The target is the thiol:disulfide interchange protein of Marinibactrum halimedae.

Target sequence: MALSSCFLPYTHGVEVGETAPKFTLPDIHQSTSITLDSYKGKIVLVDFWASWCGPCRKSLPFFTDLKKEHANKPFEILAINLDESAEDGKDFLKKINTNYPILYAGADSNLPQKYGVEAMPTSFIIDAQGKIWLIHKGMKDNDKSVVRYHIKEALKGL

Starting minibinder: SLYEAQDALFDAIDEVFEALIAEYERRVAESGSEEDKRTLDALDDAYGRFMIFVRATKKRRRQAAQ

Structure prediction before any mutation:
């Protein structure tokens, strides 16, 4: 009964229905800052990636398509870069067409731990009230349809 | 060096994962086999966990250099 608290600092993540951990991060060009809470009222997909992460390389182009599919809807994608140098992330992005904000957190960021990321990639869909709507691990072809379905469902609730 | 050897190993493991996942994605698309779907899920999970291990290893290497 009381044993669940023994796991907290380094294994605690978020569950569906909980408030998404807050952040304010610079964009990868470090010209402006973006705050998660400023997206209340929209459905937000948060993704963690790095230039050296093979499976993360596949998710970024999919998110470009997903953003296009929901053009003019209250939907945004925030892709959080975990490279040691923002330059490595920027160099990687020269090969990838993206249409959503890329934020820089850096290699020592604890945000993946706060979100409870156990594998990469993991997608977090956040509803208009800032609550976790879906936690989806992986980016296989079947996963894309699951993510699309849940974005569509979350948007209906607006 | 040790770090060069680690990176080469990470690259080799990455290549194996990419090849296996691509093969099972193709098999699932062609047959829809439930066994192949389970194998693909397991490969994807293992690959994702491997990426977490790579991140942690690179972090420890940076901290040891400071």
């Amino acid at each position: 009964m009381a044993l669940s608290s023994c796991f907290l600092p380094y294994t605690h993540g978020v569950e569906v229905g909980e408030t998404a951990p807050k952040f304010t991060l610079p964009d990868i060009h470090q010209s402006t800052s973006i705050t998660l809470d400023s997206y209340k009222g929209k459905i937000v997909l948060v993704d963690f990636w790095a230039s050296w992460c093979g499976p993360c390389r596949k998710s970024l182009p999919f998110f470009t398509d997903l953003k296009k599919e929901h053009a003019n809807k209250p939907f945004e994608i925030l892709a959080i870069n975990l490279d040691e140098s923002a330059e490595d992330g920027k160099d990687f992005l020269k090969k990838i067409n993206t249409n959503y904000p890329i934020l820089y957190a850096g290699a020592d960021s604890n945000l993946p731990q706060k979100y409870g990321v156990e594998a990469m990639p993991t997608s977090f869909i956040i509803d208009a009230q800032g609550k976790i709507w879906l936690i989806h691990k992986g980016m296989k072809d079947n996963d894309k349809s699951v993510v699309r379905y849940h974005i569509k469902e979350a948007l209906k609730g607006l | 060096s040790l770090y060069e050897a680690q990176d080469a190993l990470f690259d080799a493991i990455d290549e194996v994962f990419e090849a296996l996942i691509a093969e099972y994605e193709r098999r699932v698309a062609e047959s829809g086999s439930e066994e192949d779907k389970r194998t693909l899920d397991a490969l994807d999970d293992a690959y994702g966990r491997f990426m977490i291990f790579v991140r942690a290893t690179k972090k420890r290497r940076r901290q040891a250099a400071q």

Every structure and binding outcome here comes from prediction, and none from measurement.

## Mutant 1: R55M, K59D, R62Y

All three swaps lie on the binder's second helix. R55 rests against target W52 and L82 and hydrogen-bonds to the backbone of A107 and S109, while K59 grazes target D108. R62 contacts target E84 and A107, with a hydrogen bond to the A107 backbone and a salt bridge to D108.

Introduced into the starting design, the swaps produce a large predicted loss in binding, leaving no reliable pose. Removing three positive charges and adding a negative one probably suits this acidic loop poorly, although the blame cannot be divided.

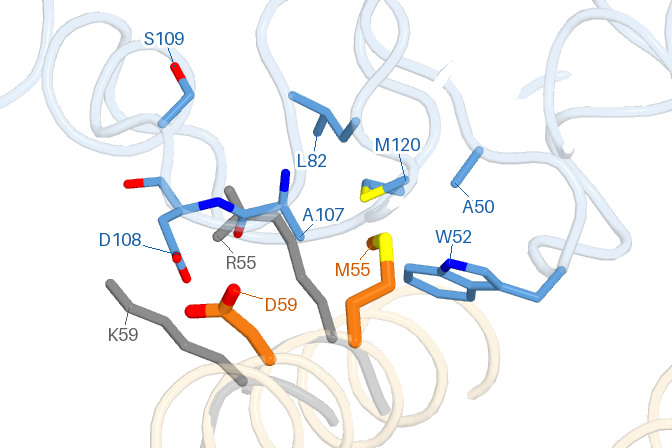
R55M and K59D overlaid on the earlier pose near target W52, L82, A107 and D108, with old side chains gray, new ones orange and target residues blue. Only one of the repeated predictions is pictured each time, with dashes for its possible hydrogen bonds; the text goes by what most predictions agree on, which may be fewer bonds.

## Mutant 2: R62Q

This swap alters only R62, the binder's link to target E84, A107 and D108. The modelled interface after R62Q is much less stable, and the binder has no clear placement. Glutamine can donate hydrogen bonds but is shorter and neutral, which suggests that arginine's reach and charge matter here.

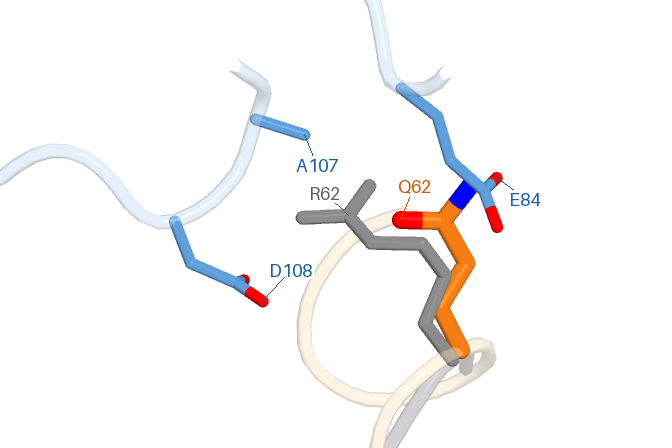
R62Q overlaid on the earlier pose beside target E84, A107 and D108.

## Mutant 3: Y47N

Binder Y47, in the second helix, lies against target P55. Exchanging it for a small amide gives a better predicted binder. N47 still touches P55, so the ring is dispensable for that contact, but the contacts do not explain the gain. This mutant becomes the running best.

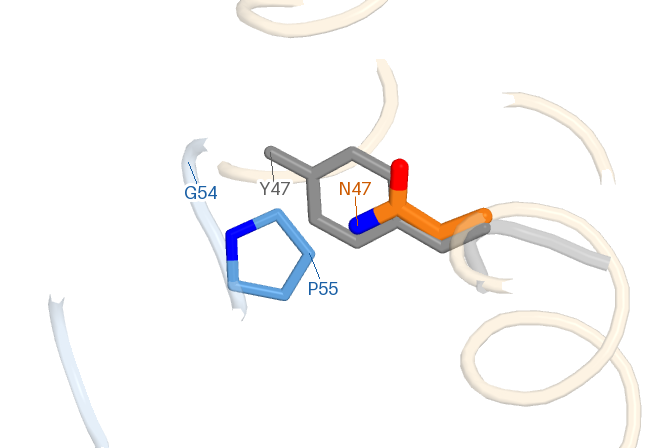
Y47N beside target G54 and P55.

## Mutant 4: E25D, R55H, R62F

E25, on the binder's first helix, touches the like-charged target D141. R55 contacts target W52 and bonds to the backbone of A107 and S109, and R62 holds A107 and D108.

The mutant should, by prediction, bind far less avidly than the running best. No dependable pose emerges. The likely cost lies with the arginines, since neither ring offers their reach or steady positive charge, but no swap is tested alone.

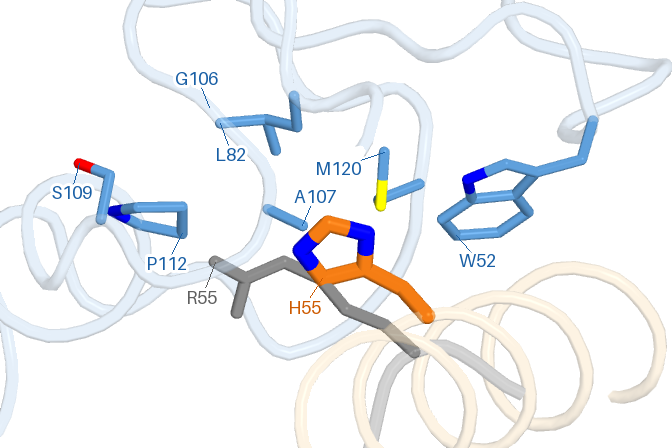
R55H overlaid on the earlier pose among target W52, L82, A107 and S109.

## Mutant 5: M51R

Binder M51 nestles against target W52, C53 and P55. The computed result for M51R is much weaker binding, without a settled pose. In this arrangement of the helix, a charged group is probably hard to accommodate on the largely nonpolar patch that methionine covers.

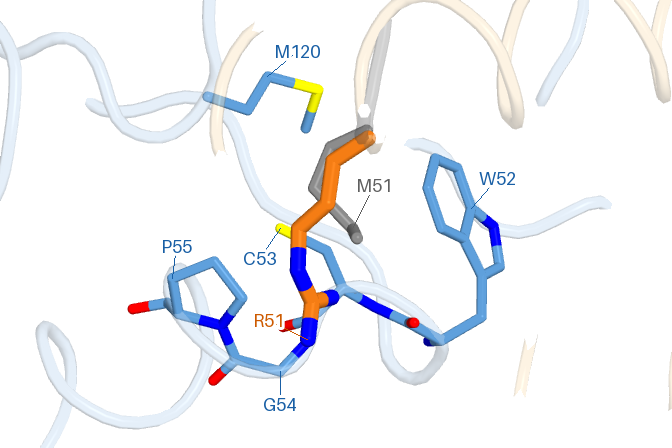
M51R overlaid on the earlier pose near target W52, C53 and P55.

## Mutant 6: G48S, A56E, K59L

Binder G48 makes a backbone-to-backbone hydrogen bond with target M120. A56 has no consistent partner, and K59 only brushes target D108. The variant's predicted interaction gains strength over the running best, and all three swaps are kept.

S48 contacts target A119 and M120 and hydrogen-bonds to the M120 backbone, E56 reaches Q113, and L59 lies against D108 and N110. The binder also shifts. Its D44 meets target P55, N47 bonds to the W52 backbone, and R49 forms a salt bridge with E118. Binder L40 and D41 give up their respective packing and salt bridge with target K140, and E25 escapes the repulsion of D141. The gain plausibly reflects this whole rearrangement.

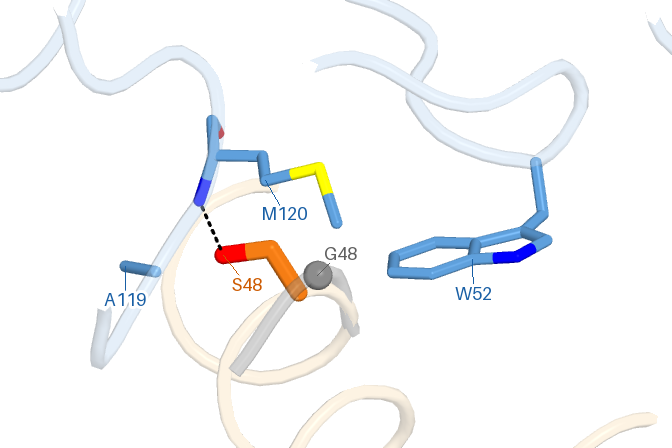
G48S near target W52, A119 and M120, with the old binder overlaid on the new pose.

## Mutant 7: M51L, R55D, L59E

Binder M51 now touches only target W52. R55 contacts target L82, A107 and P112 and bonds to the backbone of G106 and S109, while L59 covers D108 and N110.

Introduced into the running best, these swaps produce a steep loss in predicted binding, and the pose becomes uncertain. Aspartate cannot donate arginine's hydrogen bonds, and two new carboxylates near target D108 probably add repulsion.

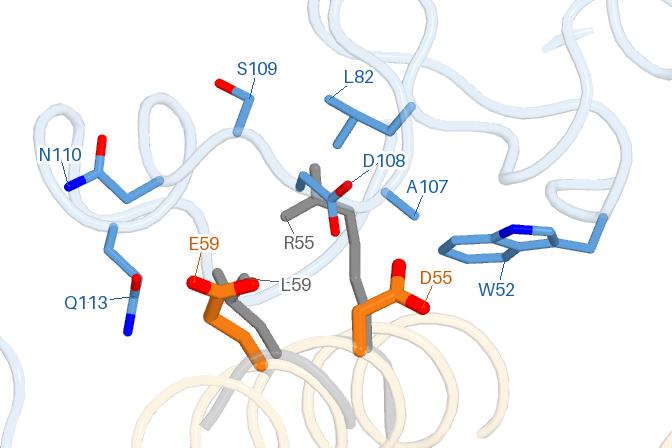
R55D and L59E overlaid on the earlier pose near target A107, D108, S109 and N110.

## Mutant 8: S48Y

Binder S48 fits against target A119 and M120, hydrogen-bonding to the latter's backbone. The interface after S48Y is predicted to be far less stable, with no convincing pose. Both glycine and serine have fitted here, so the helix probably passes too close to the target to admit a tyrosine ring.

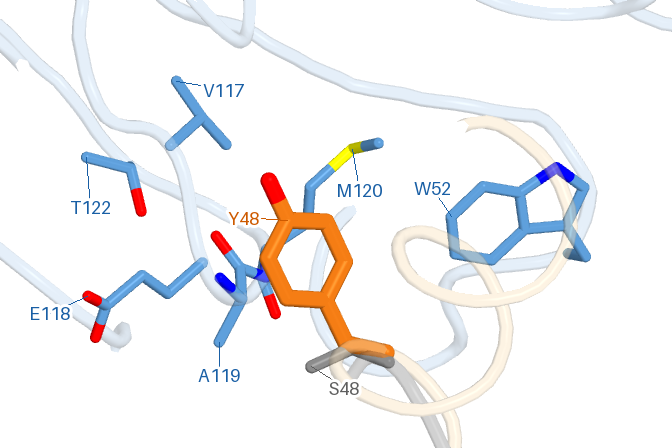
S48Y overlaid on the earlier pose beside target W52, A119 and M120.

## Mutant 9: N47Y, M51R, K58R, R61Q

Binder N47 hydrogen-bonds to the backbone of target W52, and M51 leans on the same residue. K58 skims target E84, and R61 has no regular contact. Together the swaps give a better predicted binder, which becomes the running best.

Y47, R51 and the unchanged S48 all now pack against target W52. R58 still only skims E84, and Q61 remains free. Closer enclosure of the tryptophan is a plausible reason, though no swap can be credited alone. Notably, M51R was damaging in mutant 5, and Y47 was earlier worth replacing. The shifted pose and different neighbours may explain both reversals: position 51 no longer lies against target C53 and P55.

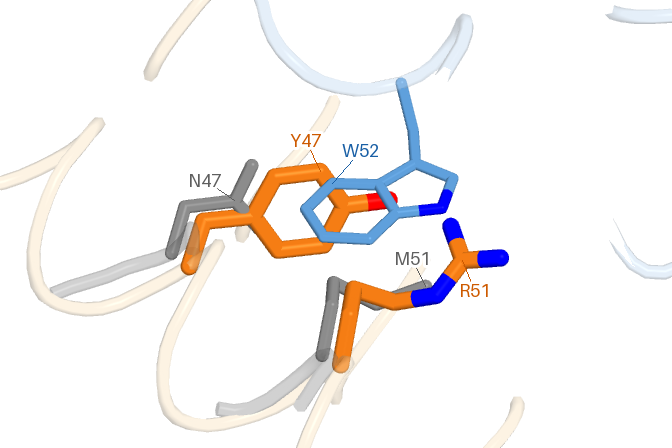
N47Y and M51R beside target W52.

## Mutant 10: S48G, R51L, R55E

Binder S48 touches target W52, A119 and M120 and bonds to the M120 backbone, while R51 rests on W52. R55 contacts target A107 and P112 and bonds to the backbone of G106 and S109.

This mutant is expected to bind much less avidly than the running best, and it has no trustworthy pose. Charge reversal at 55 is a likely contributor, as backbone carbonyls favor a hydrogen-bond donor, but lost packing at 48 and 51 may also count.

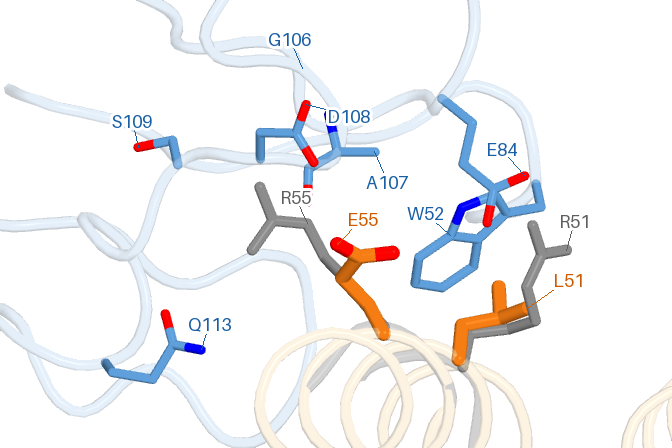
R55E and R51L overlaid on the earlier pose near target W52, G106, A107 and S109.

## Mutant 11: R62W

Binder R62 retains its hydrogen bond to the backbone of target A107 and its salt bridge with D108. For R62W the computation gives far weaker binding and no well-defined pose. Tryptophan cannot replace the charge pair, and its rigid bulk may fit poorly against this polar loop.

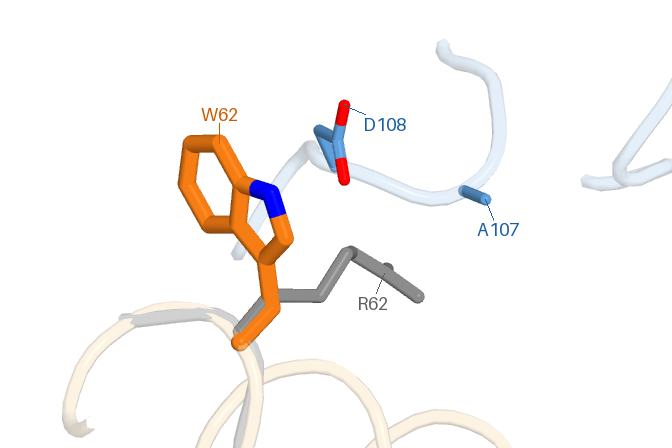
R62W overlaid on the earlier pose beside target A107 and D108.

## Mutant 12: D44E, R49Q, E56Y, R62K

Binder D44 touches target P55, R49 pairs with E118 and contacts A119, and E56 lies against Q113. R62 holds target A107 and D108. The variant's modelled interaction loses strength against the running best.

E44 keeps the P55 contact, and Y56 packs against target P112 and Q113 while hydrogen-bonding to their backbone and that of V117. Binder R55 also gains target L82. However, Q49 only grazes E118 and nearby residues, K62 keeps the salt bridge without the backbone bond, and binder I52 leaves target A119. These losses apparently outweigh the new contacts, although the tyrosine's own effect is unresolved.

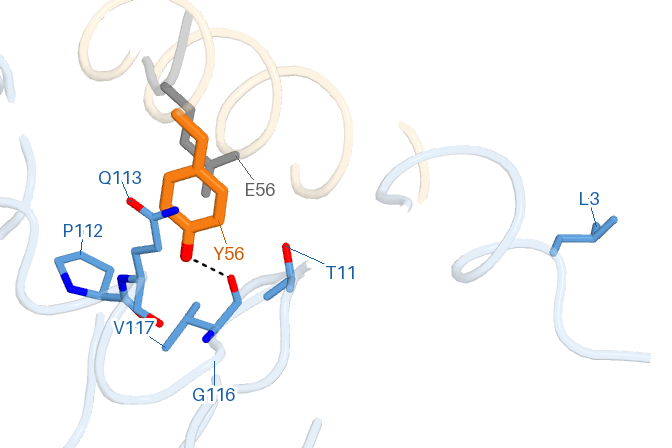
E56Y beside target P112, Q113 and V117.

## Mutant 13: Y47I, R49I, E56I

Binder Y47 packs against target W52, R49 engages E118 and A119, and E56 touches Q113. Placed in the running best, the three isoleucines produce a large predicted loss in binding, and no credible pose remains. A short, branched hydrocarbon supplies neither an aromatic face for W52 nor a charge for E118, and either loss could contribute.

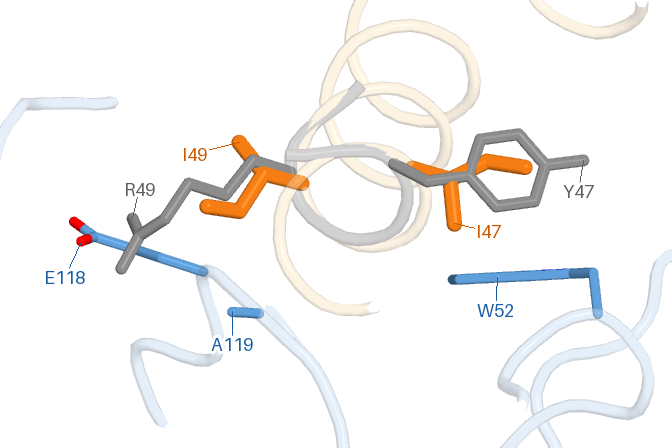
R49I and Y47I overlaid on the earlier pose near target W52, E118 and A119.

## Mutant 14: D44M, E56A, R62L

Binder D44 and E56 contact target P55 and Q113 respectively, and R62 bonds to A107 and D108. The predicted interface after these swaps is less stable.

M44 covers target G54 as well as P55, A56 still touches Q113, and R55 gains L82. L62, though, finds no lasting partner. Binder S48 also loses its packing on target W52 and M120, and I52 leaves A119. The missing arginine and looser centre probably account for the decline, yet the surviving pose shows that this design can dock without R62.

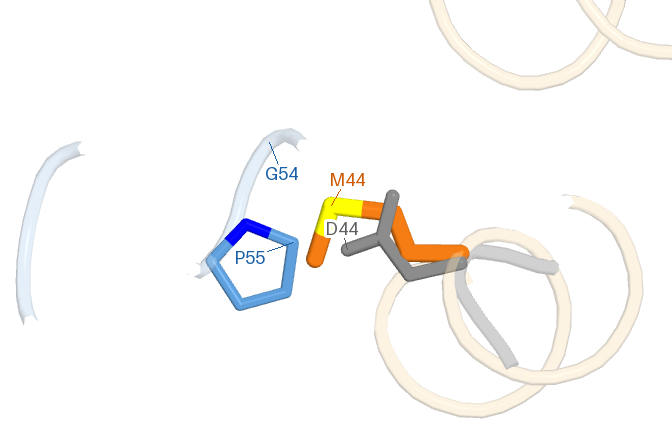
D44M beside target G54 and P55.

## Mutant 15: L59E

Binder L59 lies across target D108 and N110. L59E alone gives a worse predicted binder. Glutamate keeps the N110 contact but loses D108, while binder I52 parts from target V117 and E56 from Q113. Repulsion from D108 may ease the helix away, loosening contacts well beyond the swap.

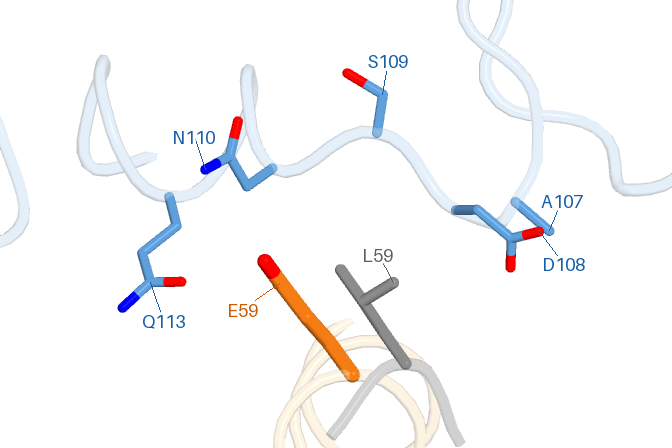
L59E beside target D108, N110 and Q113.

## Mutant 16: R51K, I52Y, E56Q, R58M

Binder I52 sits against the target stretch from V117 to M120. R51 contacts target W52, E56 contacts Q113, and R58 lightly touches E84.

The mutant is predicted to bind far less avidly than the running best, with no secure pose. Three swaps roughly preserve side-chain length, so crowding by tyrosine in the isoleucine's place is a reasonable but untested explanation.

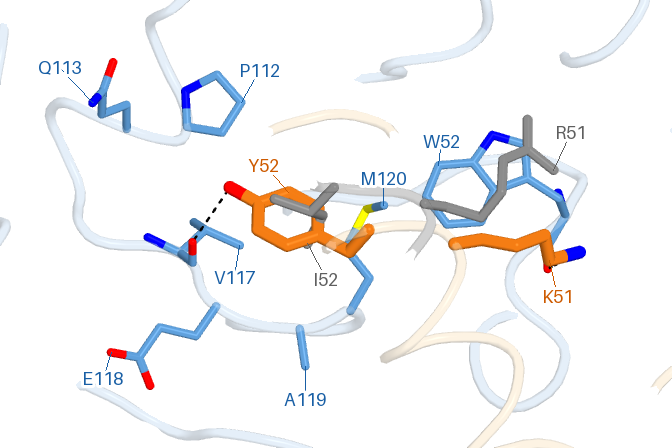
I52Y and R51K overlaid on the earlier pose near target W52, V117, E118, A119 and M120.

## What the target favors

The best design overall is mutant 9, which has a confidently modelled interface and far better predicted binding than the start. Its net changes are G48S, M51R, A56E, K58R, K59L and R61Q.

Final sequence: SLYEAQDALFDAIDEVFEALIAEYERRVAESGSEEDKRTLDALDDAYSRFRIFVRETRLRQRQAAQ

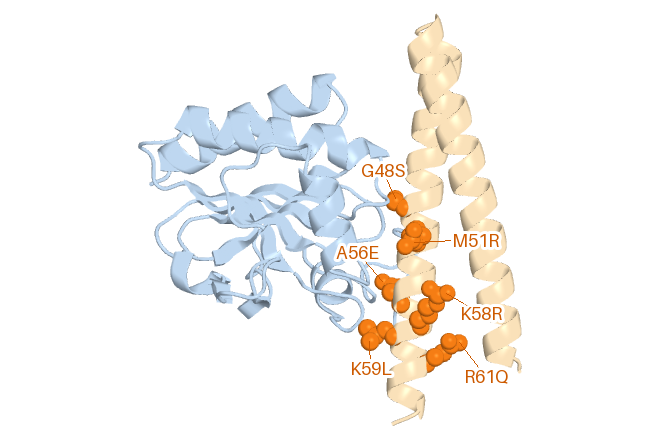
The final complex, with the target pale blue, the binder pale orange and side chains that differ from the start as orange spheres.

The predictions favor a binder whose second helix carries the interface. At its centre, they favor a small residue such as serine at 48, close to the backbone of target M120, and a compact hydrophobic residue such as I52 against V117 to M120. Binder Y47 and R51 suit target W52, although that preference appears to depend on the pose. R49 supplies a positive partner for target E118, while E56, D44 and D41 add contacts with Q113, P55 and K140.

Along the target loop from G106 to N110, the predictions favor arginines at 55 and 62, which donate backbone hydrogen bonds, with R62 also pairing with D108. An uncharged residue such as leucine suits 59 between them. Every mutant that replaces either arginine fares worse, though only 62 is tested alone. The predictions argue most directly against bulk at 48, negative charge at 59 and neutral replacements at 62, and, on the evidence of combined swaps, against acids at 55, loss of charge at 49 and a large ring at 52.